# Shaping a nanobody's interface with an ASCH domain-containing protein

The target was an ASCH domain-containing protein, and its sequence here may represent just one domain. The nanobody's site lay across several beta strands and their adjoining loops.

Target sequence: MADKKEERRLVEGKYLMYKNRPLVREGNTICYGDMSEKCILVLEIISYKKVDGHEVPDTILIQIIDSKDPTRIIKQGTKEGLYDAFSMGVVWLDVALRQAD

Starting nanobody: QVQLQESGGGLVQPGGSLRLSCAASGFTFSSYNMYWVRQAPEKGLEWVSTIESNEGRTYYKDSVKGRFTVSRDNAKNTLYLQMNSLKPEDAAQYYCARAKGGSSLNYENAYRGQGTQVTVSS

Modelled complex:
Amino acid sequence: MADKKEERRLVEGKYLMYKNRPLVREGNTICYGDMSEKCILVLEIISYKKVDGHEVPDTILIQIIDSKDPTRIIKQGTKEGLYDAFSMGVVWLDVALRQAD
Amino acid sequence: QVQLQESGGGLVQPGGSLRLSCAASGFTFSSYNMYWVRQAPEKGLEWVSTIESNEGRTYYKDSVKGRFTVSRDNAKNTLYLQMNSLKPEDAAQYYCARAKGGSSLNYENAYRGQGTQVTVSS
């Protein structure tokens, strides 16, 4: 079963399973979702801030993207903080997946 | 090589209008979603607007919705931001940016230009 400790070990070409969906980070992008479903969650880290001398993600663009056409944006917004952005993004993903069509 | 060049910034009074342009080259412009982002002094980058590659949907930060309009002309490889009813809090360096679209692997090098300055003062 996937858990949070494996997110940092995900580097190009490998996936972490989190709640039965692939979770992949590639640089400033985090993708979460099963490509066989109609849409996926994509987080883009837009900026970083310093906390105790370390760079941590700050402003995150949150997108729900059509799994077959990555230029098709179903929903978009921003949130400060990576965990908060992911939490909100998962809610949006679940809502989008429940819609008929 | 991806190139983006913003223009159209300037000094306006509160309530004024500006139209920003972004000339794109070095990639297939019509295959990419495009963004406007901005940065005020001593603040991080802030997302402003998104427009889909096919001139379809547009998205806006809540504080600019109804005042700003993003558009694109894929035949001219140009992105626009019409800014109306400008407020002092809109003052910032504005950048256009390419996002993932045809190839998701290149968006980490999120390309943006050198920006154009918008100053709002009475």

All structures and effects on binding described here came from a structure prediction model, not from experiments. Residues are numbered sequentially along each chain, without an antibody numbering scheme.

All three of the nanobody's binding loops (CDRs) initially met the target. In CDR1, Asn33 and Tyr35 hydrogen-bonded to the target's Thr71 backbone and Gln63, respectively. In CDR2, Glu52, Arg57 and Tyr59 bonded to the backbone of target Ile73. In CDR3, Tyr107 lay against target Thr29 and Glu44. Each mutant was made from the current lead, the best design up to that point, and compared with it.

## CDR2 and CDR3

The first mutant changed Tyr59 to Phe and Tyr107 to Ile. With these in place, predicted binding was stronger than for the starting design, and the mutant became the current lead.

Lacking a hydroxyl, Phe59 lost the hydrogen bond to target Ile73 but stayed against that residue and Gln76. The pose shifted: Ile107 met target Ile46, Leu105 reached target Glu44, and Ser103 formed a backbone hydrogen bond with target Pro70. Pairing two nonpolar isoleucines plausibly helped, although neither replacement was tested alone.

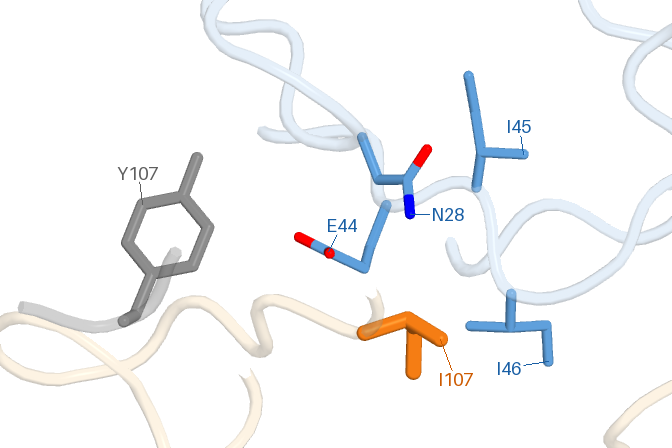
Tyr107 to Ile near target Asn28, Glu44, Ile45 and Ile46, with the old binder overlaid on the new pose, the old side chain gray, the new one orange and target residues blue. In every panel, a dashed line is a polar contact in that particular model; the text follows the consensus of the predictions, so the two can differ.

Once Glu52 to Tyr, Arg57 to Lys and Leu105 to Asn were made, the nanobody was expected to grip far more loosely than the current lead. It could not be placed reliably on the target. Glu52 had formed a salt bridge with target Arg72 and, like Arg57, bonded to the target's Ile73 backbone, while Leu105 had rested against target Glu44. Disturbing any of these could have mattered.

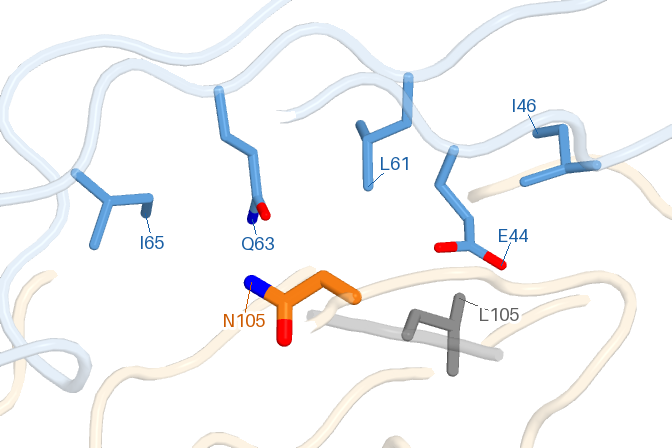
Leu105 to Asn, overlaid on the earlier pose near target Glu44, Ile46 and Leu61.

Changing Ala110 to Ile in CDR3 produced tighter predicted binding and was carried forward. Neither side chain made lasting contact with the target. Elsewhere, Ser104 gained a hydrogen bond to target Gln63 and framework Trp47 reached target Gly77. Ser103 traded its bond to target Pro70 for simple contact, and Tyr35 and Leu105 eased away from target Leu61 and Glu44, respectively. The benefit was presumably indirect, perhaps through the shape of the loop.

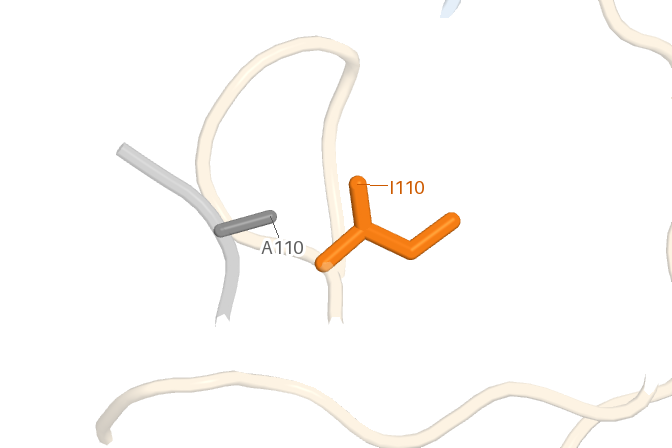
Ala110 to Ile, with no target residue near enough to be drawn.

The mutant combining Glu52 to Ser, Phe59 to Tyr and Ile107 to Tyr was a far weaker predicted binder than the current lead. No dependable complex emerged. In the lead, Ile107 had by now settled among target Asn28, Ile46 and Tyr48, its backbone bonded to that of target Ile45. Tyrosine may have fitted this arrangement poorly, or serine may have been too short to keep Glu52's bond to target Ile73.

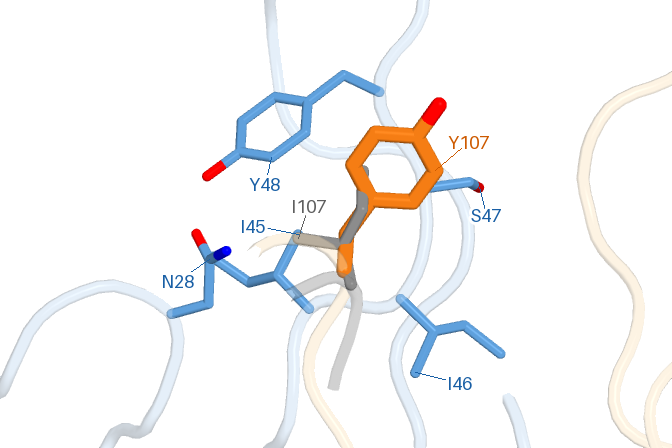
Ile107 to Tyr beside target Asn28, Ile45, Ile46 and Tyr48.

## CDR1 against strand and loop

With Tyr35 changed to Leu, computed binding was much weaker than for the current lead. Tyrosine had hydrogen-bonded to target Gln63, whereas leucine only grazed target Leu61. Ser104 also lost its bond to that glutamine, and Asn106 withdrew from target Asn28. This suggested that tyrosine's reach and hydroxyl helped organize a polar patch shared with CDR3.

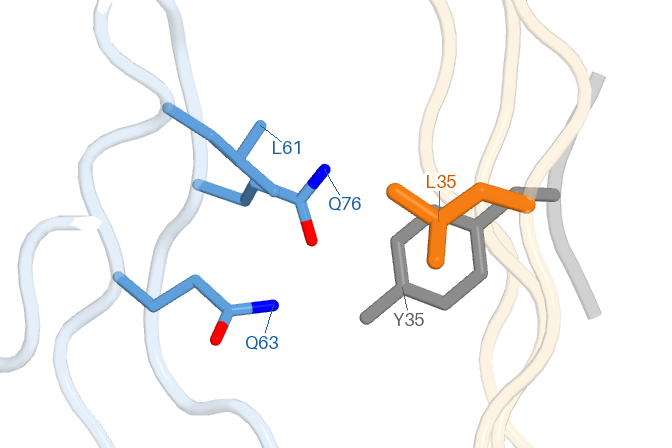
Tyr35 to Leu near target Leu61, Gln63 and Gln76.

Once Asn33 was changed to Ser, the modelled grip became far looser. The nanobody's position was left uncertain. Asparagine had nestled against target Thr71 and bonded to its backbone. Serine is also polar, but its shorter side chain probably could not span the same gap.

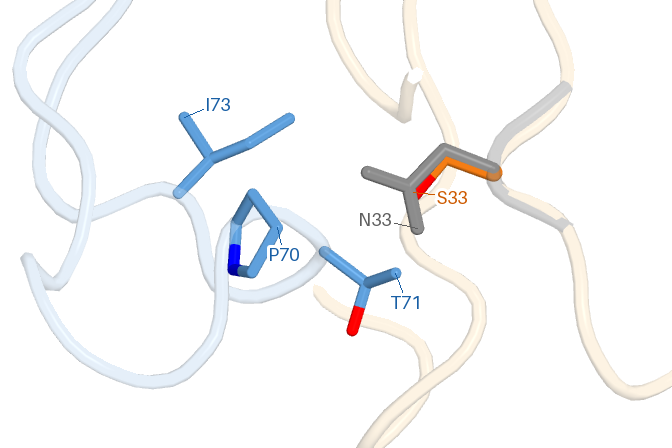
Asn33 to Ser, overlaid on the earlier pose near target Pro70, Thr71 and Ile73.

## The middle of CDR3 and the other loops

Together, Glu52 to Tyr and Ser104 to Thr produced much weaker predicted binding. The model found no convincing arrangement for the pair of proteins. Ser104 had fitted against target Glu44 while bonding to target Gln63. Threonine's extra methyl might have crowded that spot, but the loss of Glu52's carboxylate beside target Ile73 could equally have been responsible.

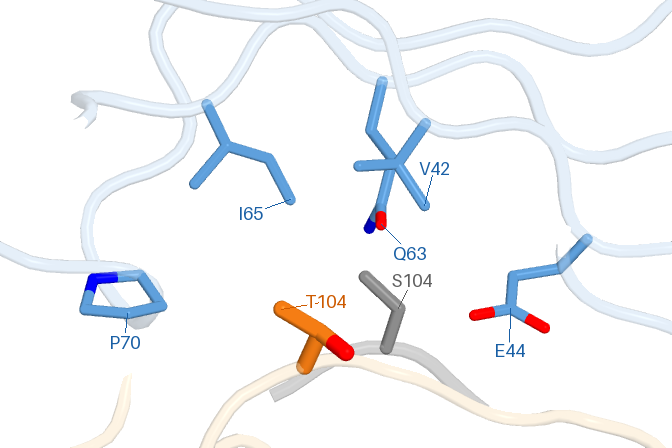
Ser104 to Thr among target Val42, Glu44, Gln63, Ile65 and Pro70.

The mutant carrying Ser31 to Gly, Ser103 to Asn and Leu105 to Ile was a stronger predicted binder and became the current lead.

The contacts did not explain why. Position 31 still only brushed target Thr71, and position 105 remained at the fringe of target Glu44, Ile46 and Leu61. Asn103 even gave up serine's hydrogen bond to target Pro70, keeping just a light touch on that loop. No single replacement could be credited.

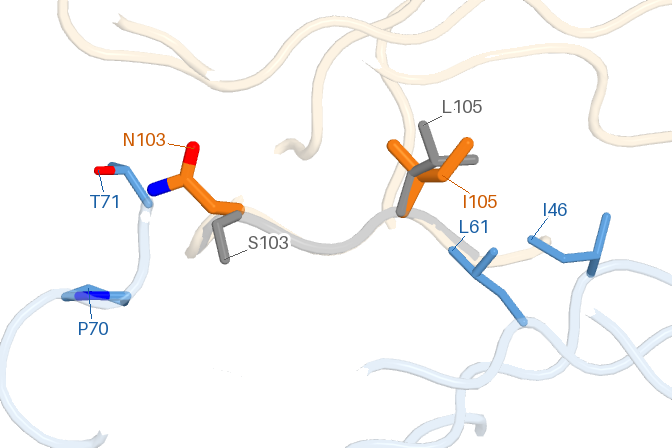
Ser103 to Asn and Leu105 to Ile near target Ile46, Leu61, Pro70 and Thr71.

With Glu52 to Tyr, Ser53 to Asn and Asn106 to Met in place, modelled binding was far weaker than for the current lead. The nanobody sat differently: Tyr52 bonded to target Glu44, Asn53 lost serine's faint contact with target Thr71, and Met106 lay against target Tyr48, Lys49 and Glu55. Asn106 had hydrogen-bonded to target Thr29 and Glu44, so removing its amide along with Glu52's carboxylate may have released the earlier pose.

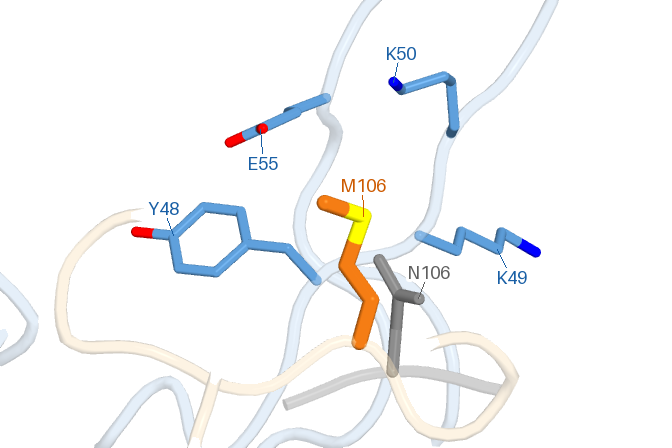
Asn106 to Met near target Tyr48, Lys49 and Glu55, with the old binder overlaid on the new pose.

Once Glu52 to Asp, Ser104 to Ile and Ile105 to Glu were made, the expected grip was much looser. This mutant also adopted another pose, with Ile104 at target Thr78 and Glu105 at target Gln76. Asp52 bonded to the target's Tyr48 backbone but lay near target Glu55, where like charges could repel. These contacts apparently did not make up for the former bonds to target Ile73 and Gln63.

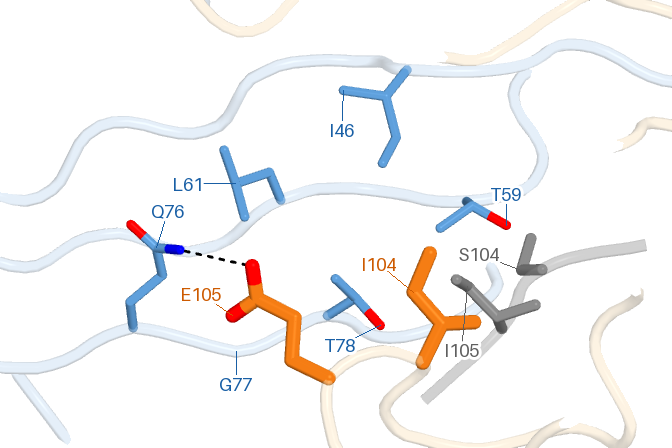
Ser104 to Ile and Ile105 to Glu near target Leu61, Gln76 and Thr78, with the old binder overlaid on the new pose.

## CDR1 and CDR2 around target Ile73

On its own, Glu52 to Arg produced far weaker computed binding. No trustworthy placement was found. Glutamate can accept a hydrogen bond from a backbone NH, such as that of target Ile73, whereas arginine's side chain is a donor. It would also add positive charge near the nanobody's Arg57 and the target's Arg72, probably a further penalty.

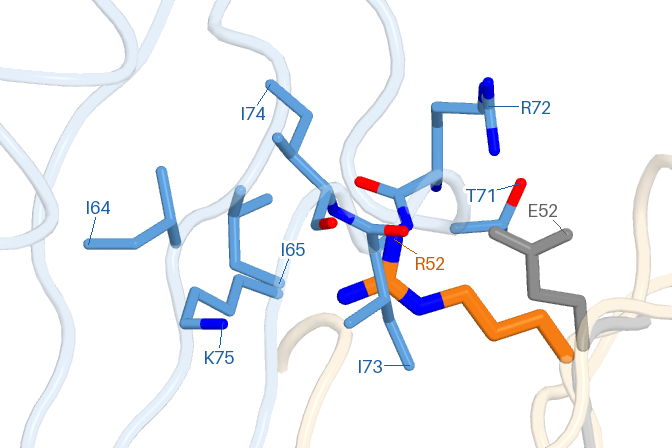
Glu52 to Arg, overlaid on the earlier pose near target Thr71, Arg72 and Ile73.

The mutant with Tyr35 to Asn and Phe59 to Leu was a weaker predicted binder than the current lead. Asn35 no longer reached target Gln63. Leu59 kept contact with target Ile73 but not with Lys75 or Gln76, and the nanobody's Thr50 also fitted less closely against that glutamine. Both replacements exchanged a ring for a smaller group, so lost reach was a reasonable explanation.

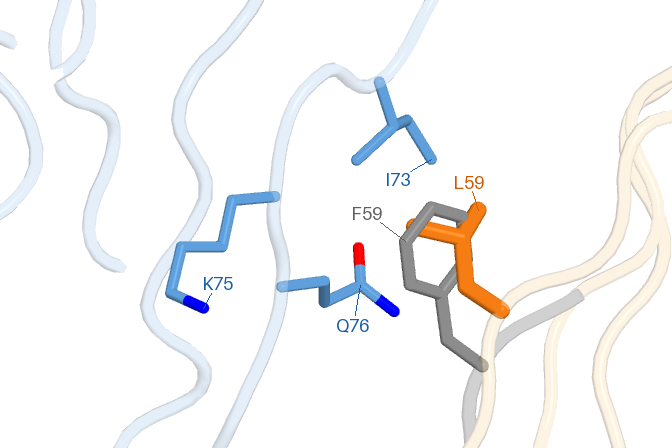
Phe59 to Leu beside target Ile73, Lys75 and Gln76.

With Asn33 to Leu, Phe59 to Gln and Ser104 to His in place, predicted binding was weaker than for the current lead. Leu33 touched target Thr71 and Ile73 but lacked asparagine's hydrogen bond, and Gln59 lost contact with target Lys75. His104 kept serine's partners, added target Ile65 and bonded to the target's Pro70 backbone. Any benefit from histidine seemed outweighed, though its own effect remained unknown.

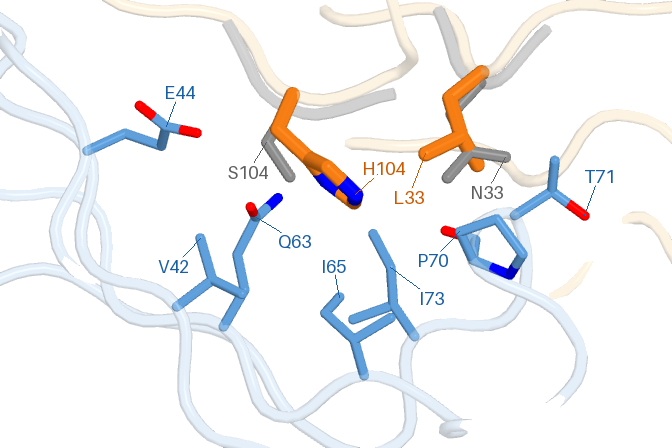
Ser104 to His and Asn33 to Leu near target Glu44, Gln63, Ile65, Pro70, Thr71 and Ile73.

Once Glu52 was changed to Leu, the nanobody was predicted to hold the target far more loosely. Leucine leaned on target Ile73 but could not bond to its backbone. Asn33 also loosened against target Thr71, and Ile107 lost its backbone bond to target Ile45. Nonpolar contact appeared a poor substitute for a hydrogen bond that may have helped align the whole interface.

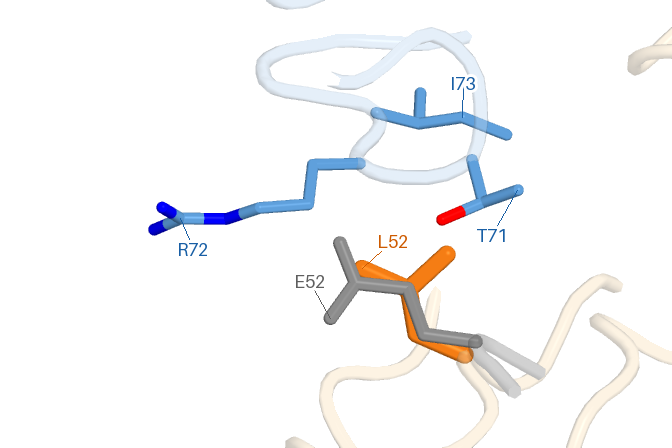
Glu52 to Leu beside target Thr71, Arg72 and Ile73.

## CDR3 along the strand around target Ile46

Changing Ile107 to Phe produced much weaker modelled binding. The ring retained contact with target Ile46 but lost target Asn28 and Tyr48, along with the backbone bond to Ile45. Ser104 also parted from target Glu44 and Gln63. Since both side chains are hydrophobic, shape was the likely issue: compact, beta-branched isoleucine may have let the backbones meet.

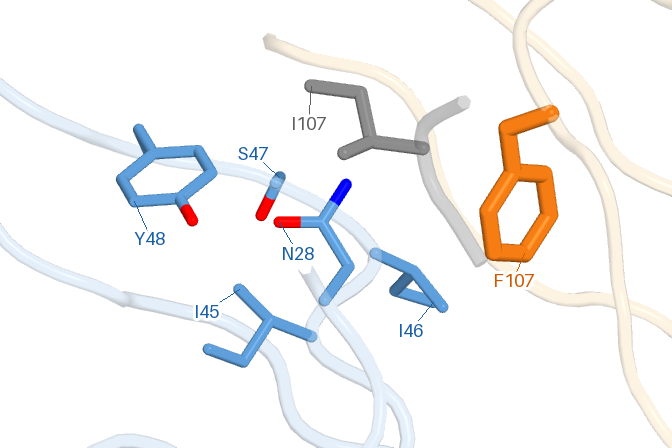
Ile107 to Phe beside target Asn28, Ile45, Ile46 and Tyr48.

The Ile107 to Asp mutant was a far weaker predicted binder than the current lead. Its position on the target could not be established. Aspartate would have put a charge where isoleucine lay against target Ile46 and Tyr48, and stripping water from that charge would probably have been costly.

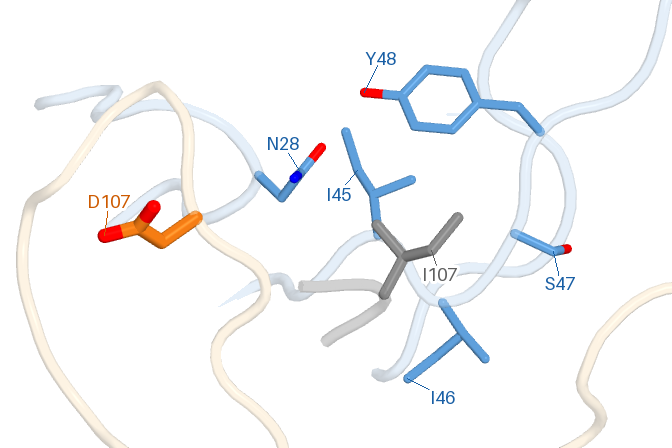
Ile107 to Asp, overlaid on the earlier pose near target Asn28, Ile46 and Tyr48.

With the nanobody's Glu55 changed to Arg, Ile107 to Tyr and Glu108 to Asp, computed binding was much weaker. The complex was too uncertain to interpret. Position 55, in CDR2, had made no lasting contact, while Glu108 had hydrogen-bonded to target Asn28. A poorly fitting ring at 107 would be consistent with the phenylalanine result, but the shorter acid or the reversed charge might also have contributed.

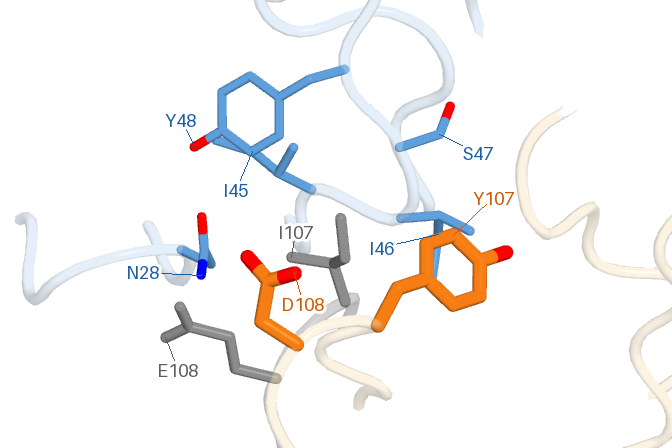
Ile107 to Tyr and Glu108 to Asp, overlaid on the earlier pose near target Asn28, Ile46 and Tyr48.

## Around target Gln63 and Thr71

Once Glu52 to Leu, Ser104 to Leu and Ile105 to Tyr were made, the expected grip was far looser than the current lead's. The model did not settle on a pose. Leucine side chains could not supply the hydrogen bonds to target Ile73 and Gln63, and tyrosine added bulk at a peripheral position. Leu52 had already fared badly alone, so little could be inferred about its companions.

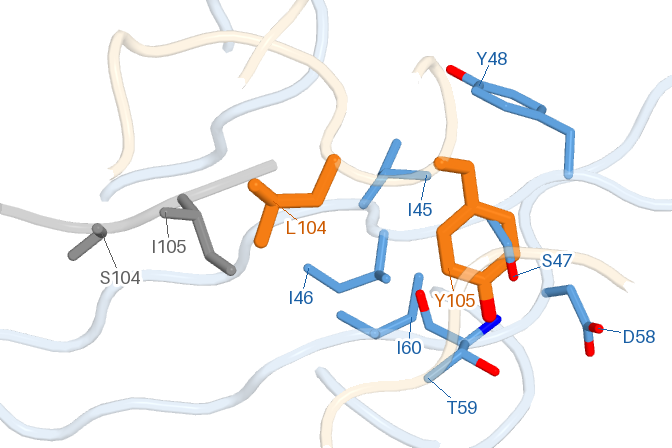
Ser104 to Leu and Ile105 to Tyr, overlaid on the earlier pose near target Ile45, Ile46, Tyr48 and Thr59.

Changing Asn33 to Phe produced much weaker predicted binding. The ring contacted target Thr71 and Ile73 but made no bond to the backbone, while Thr50 and Phe59 lost close contact with target Gln76 and Lys75, respectively. Taken with serine and leucine, this suggested that position 33 needed both sufficient reach and a hydrogen-bonding group.

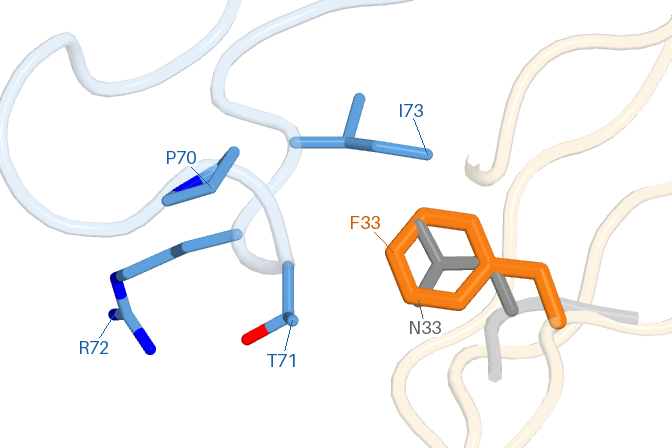
Asn33 to Phe beside target Pro70, Thr71, Arg72 and Ile73.

## The whole interface

The best design overall carried Ser31 to Gly, Tyr59 to Phe, Ser103 to Asn, Leu105 to Ile, Tyr107 to Ile and Ala110 to Ile. Its predicted binding was far stronger than the starting nanobody's, and its interface was modelled with confidence.

Final nanobody: QVQLQESGGGLVQPGGSLRLSCAASGFTFSGYNMYWVRQAPEKGLEWVSTIESNEGRTFYKDSVKGRFTVSRDNAKNTLYLQMNSLKPEDAAQYYCARAKGGNSINIENIYRGQGTQVTVSS

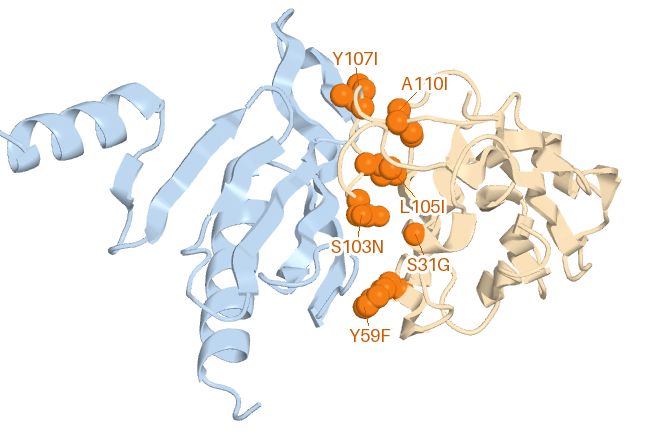
The whole final complex, with the target pale blue, the nanobody pale orange and side chains that differ from the start as orange spheres.

Against this target, the predictions favored well-placed hydrogen-bonding side chains: Asn33 for the target's Thr71 backbone, Tyr35 for its Gln63 and Glu52 for its Ile73 backbone. They also favored a compact, branched hydrophobic residue, Ile107, beside target Ile46 and Tyr48. Single replacements supported each of these preferences.

The evidence was less direct for an aromatic ring at 59 and for polar Ser104, Asn106 and Glu108, which changed only in combinations. Trp47 and Thr50 contacted the target but were never varied. Positions 31, 103, 105 and 110, at or beyond the edge of the interface, offered room for change.

The predictions argued against shortening the side chains at 33 and 35, putting a positive charge at 52, or placing a ring or an acid at 107. Above all, they favored keeping the hydrogen bonds at 33, 35 and 52 over trading them for hydrophobic contact.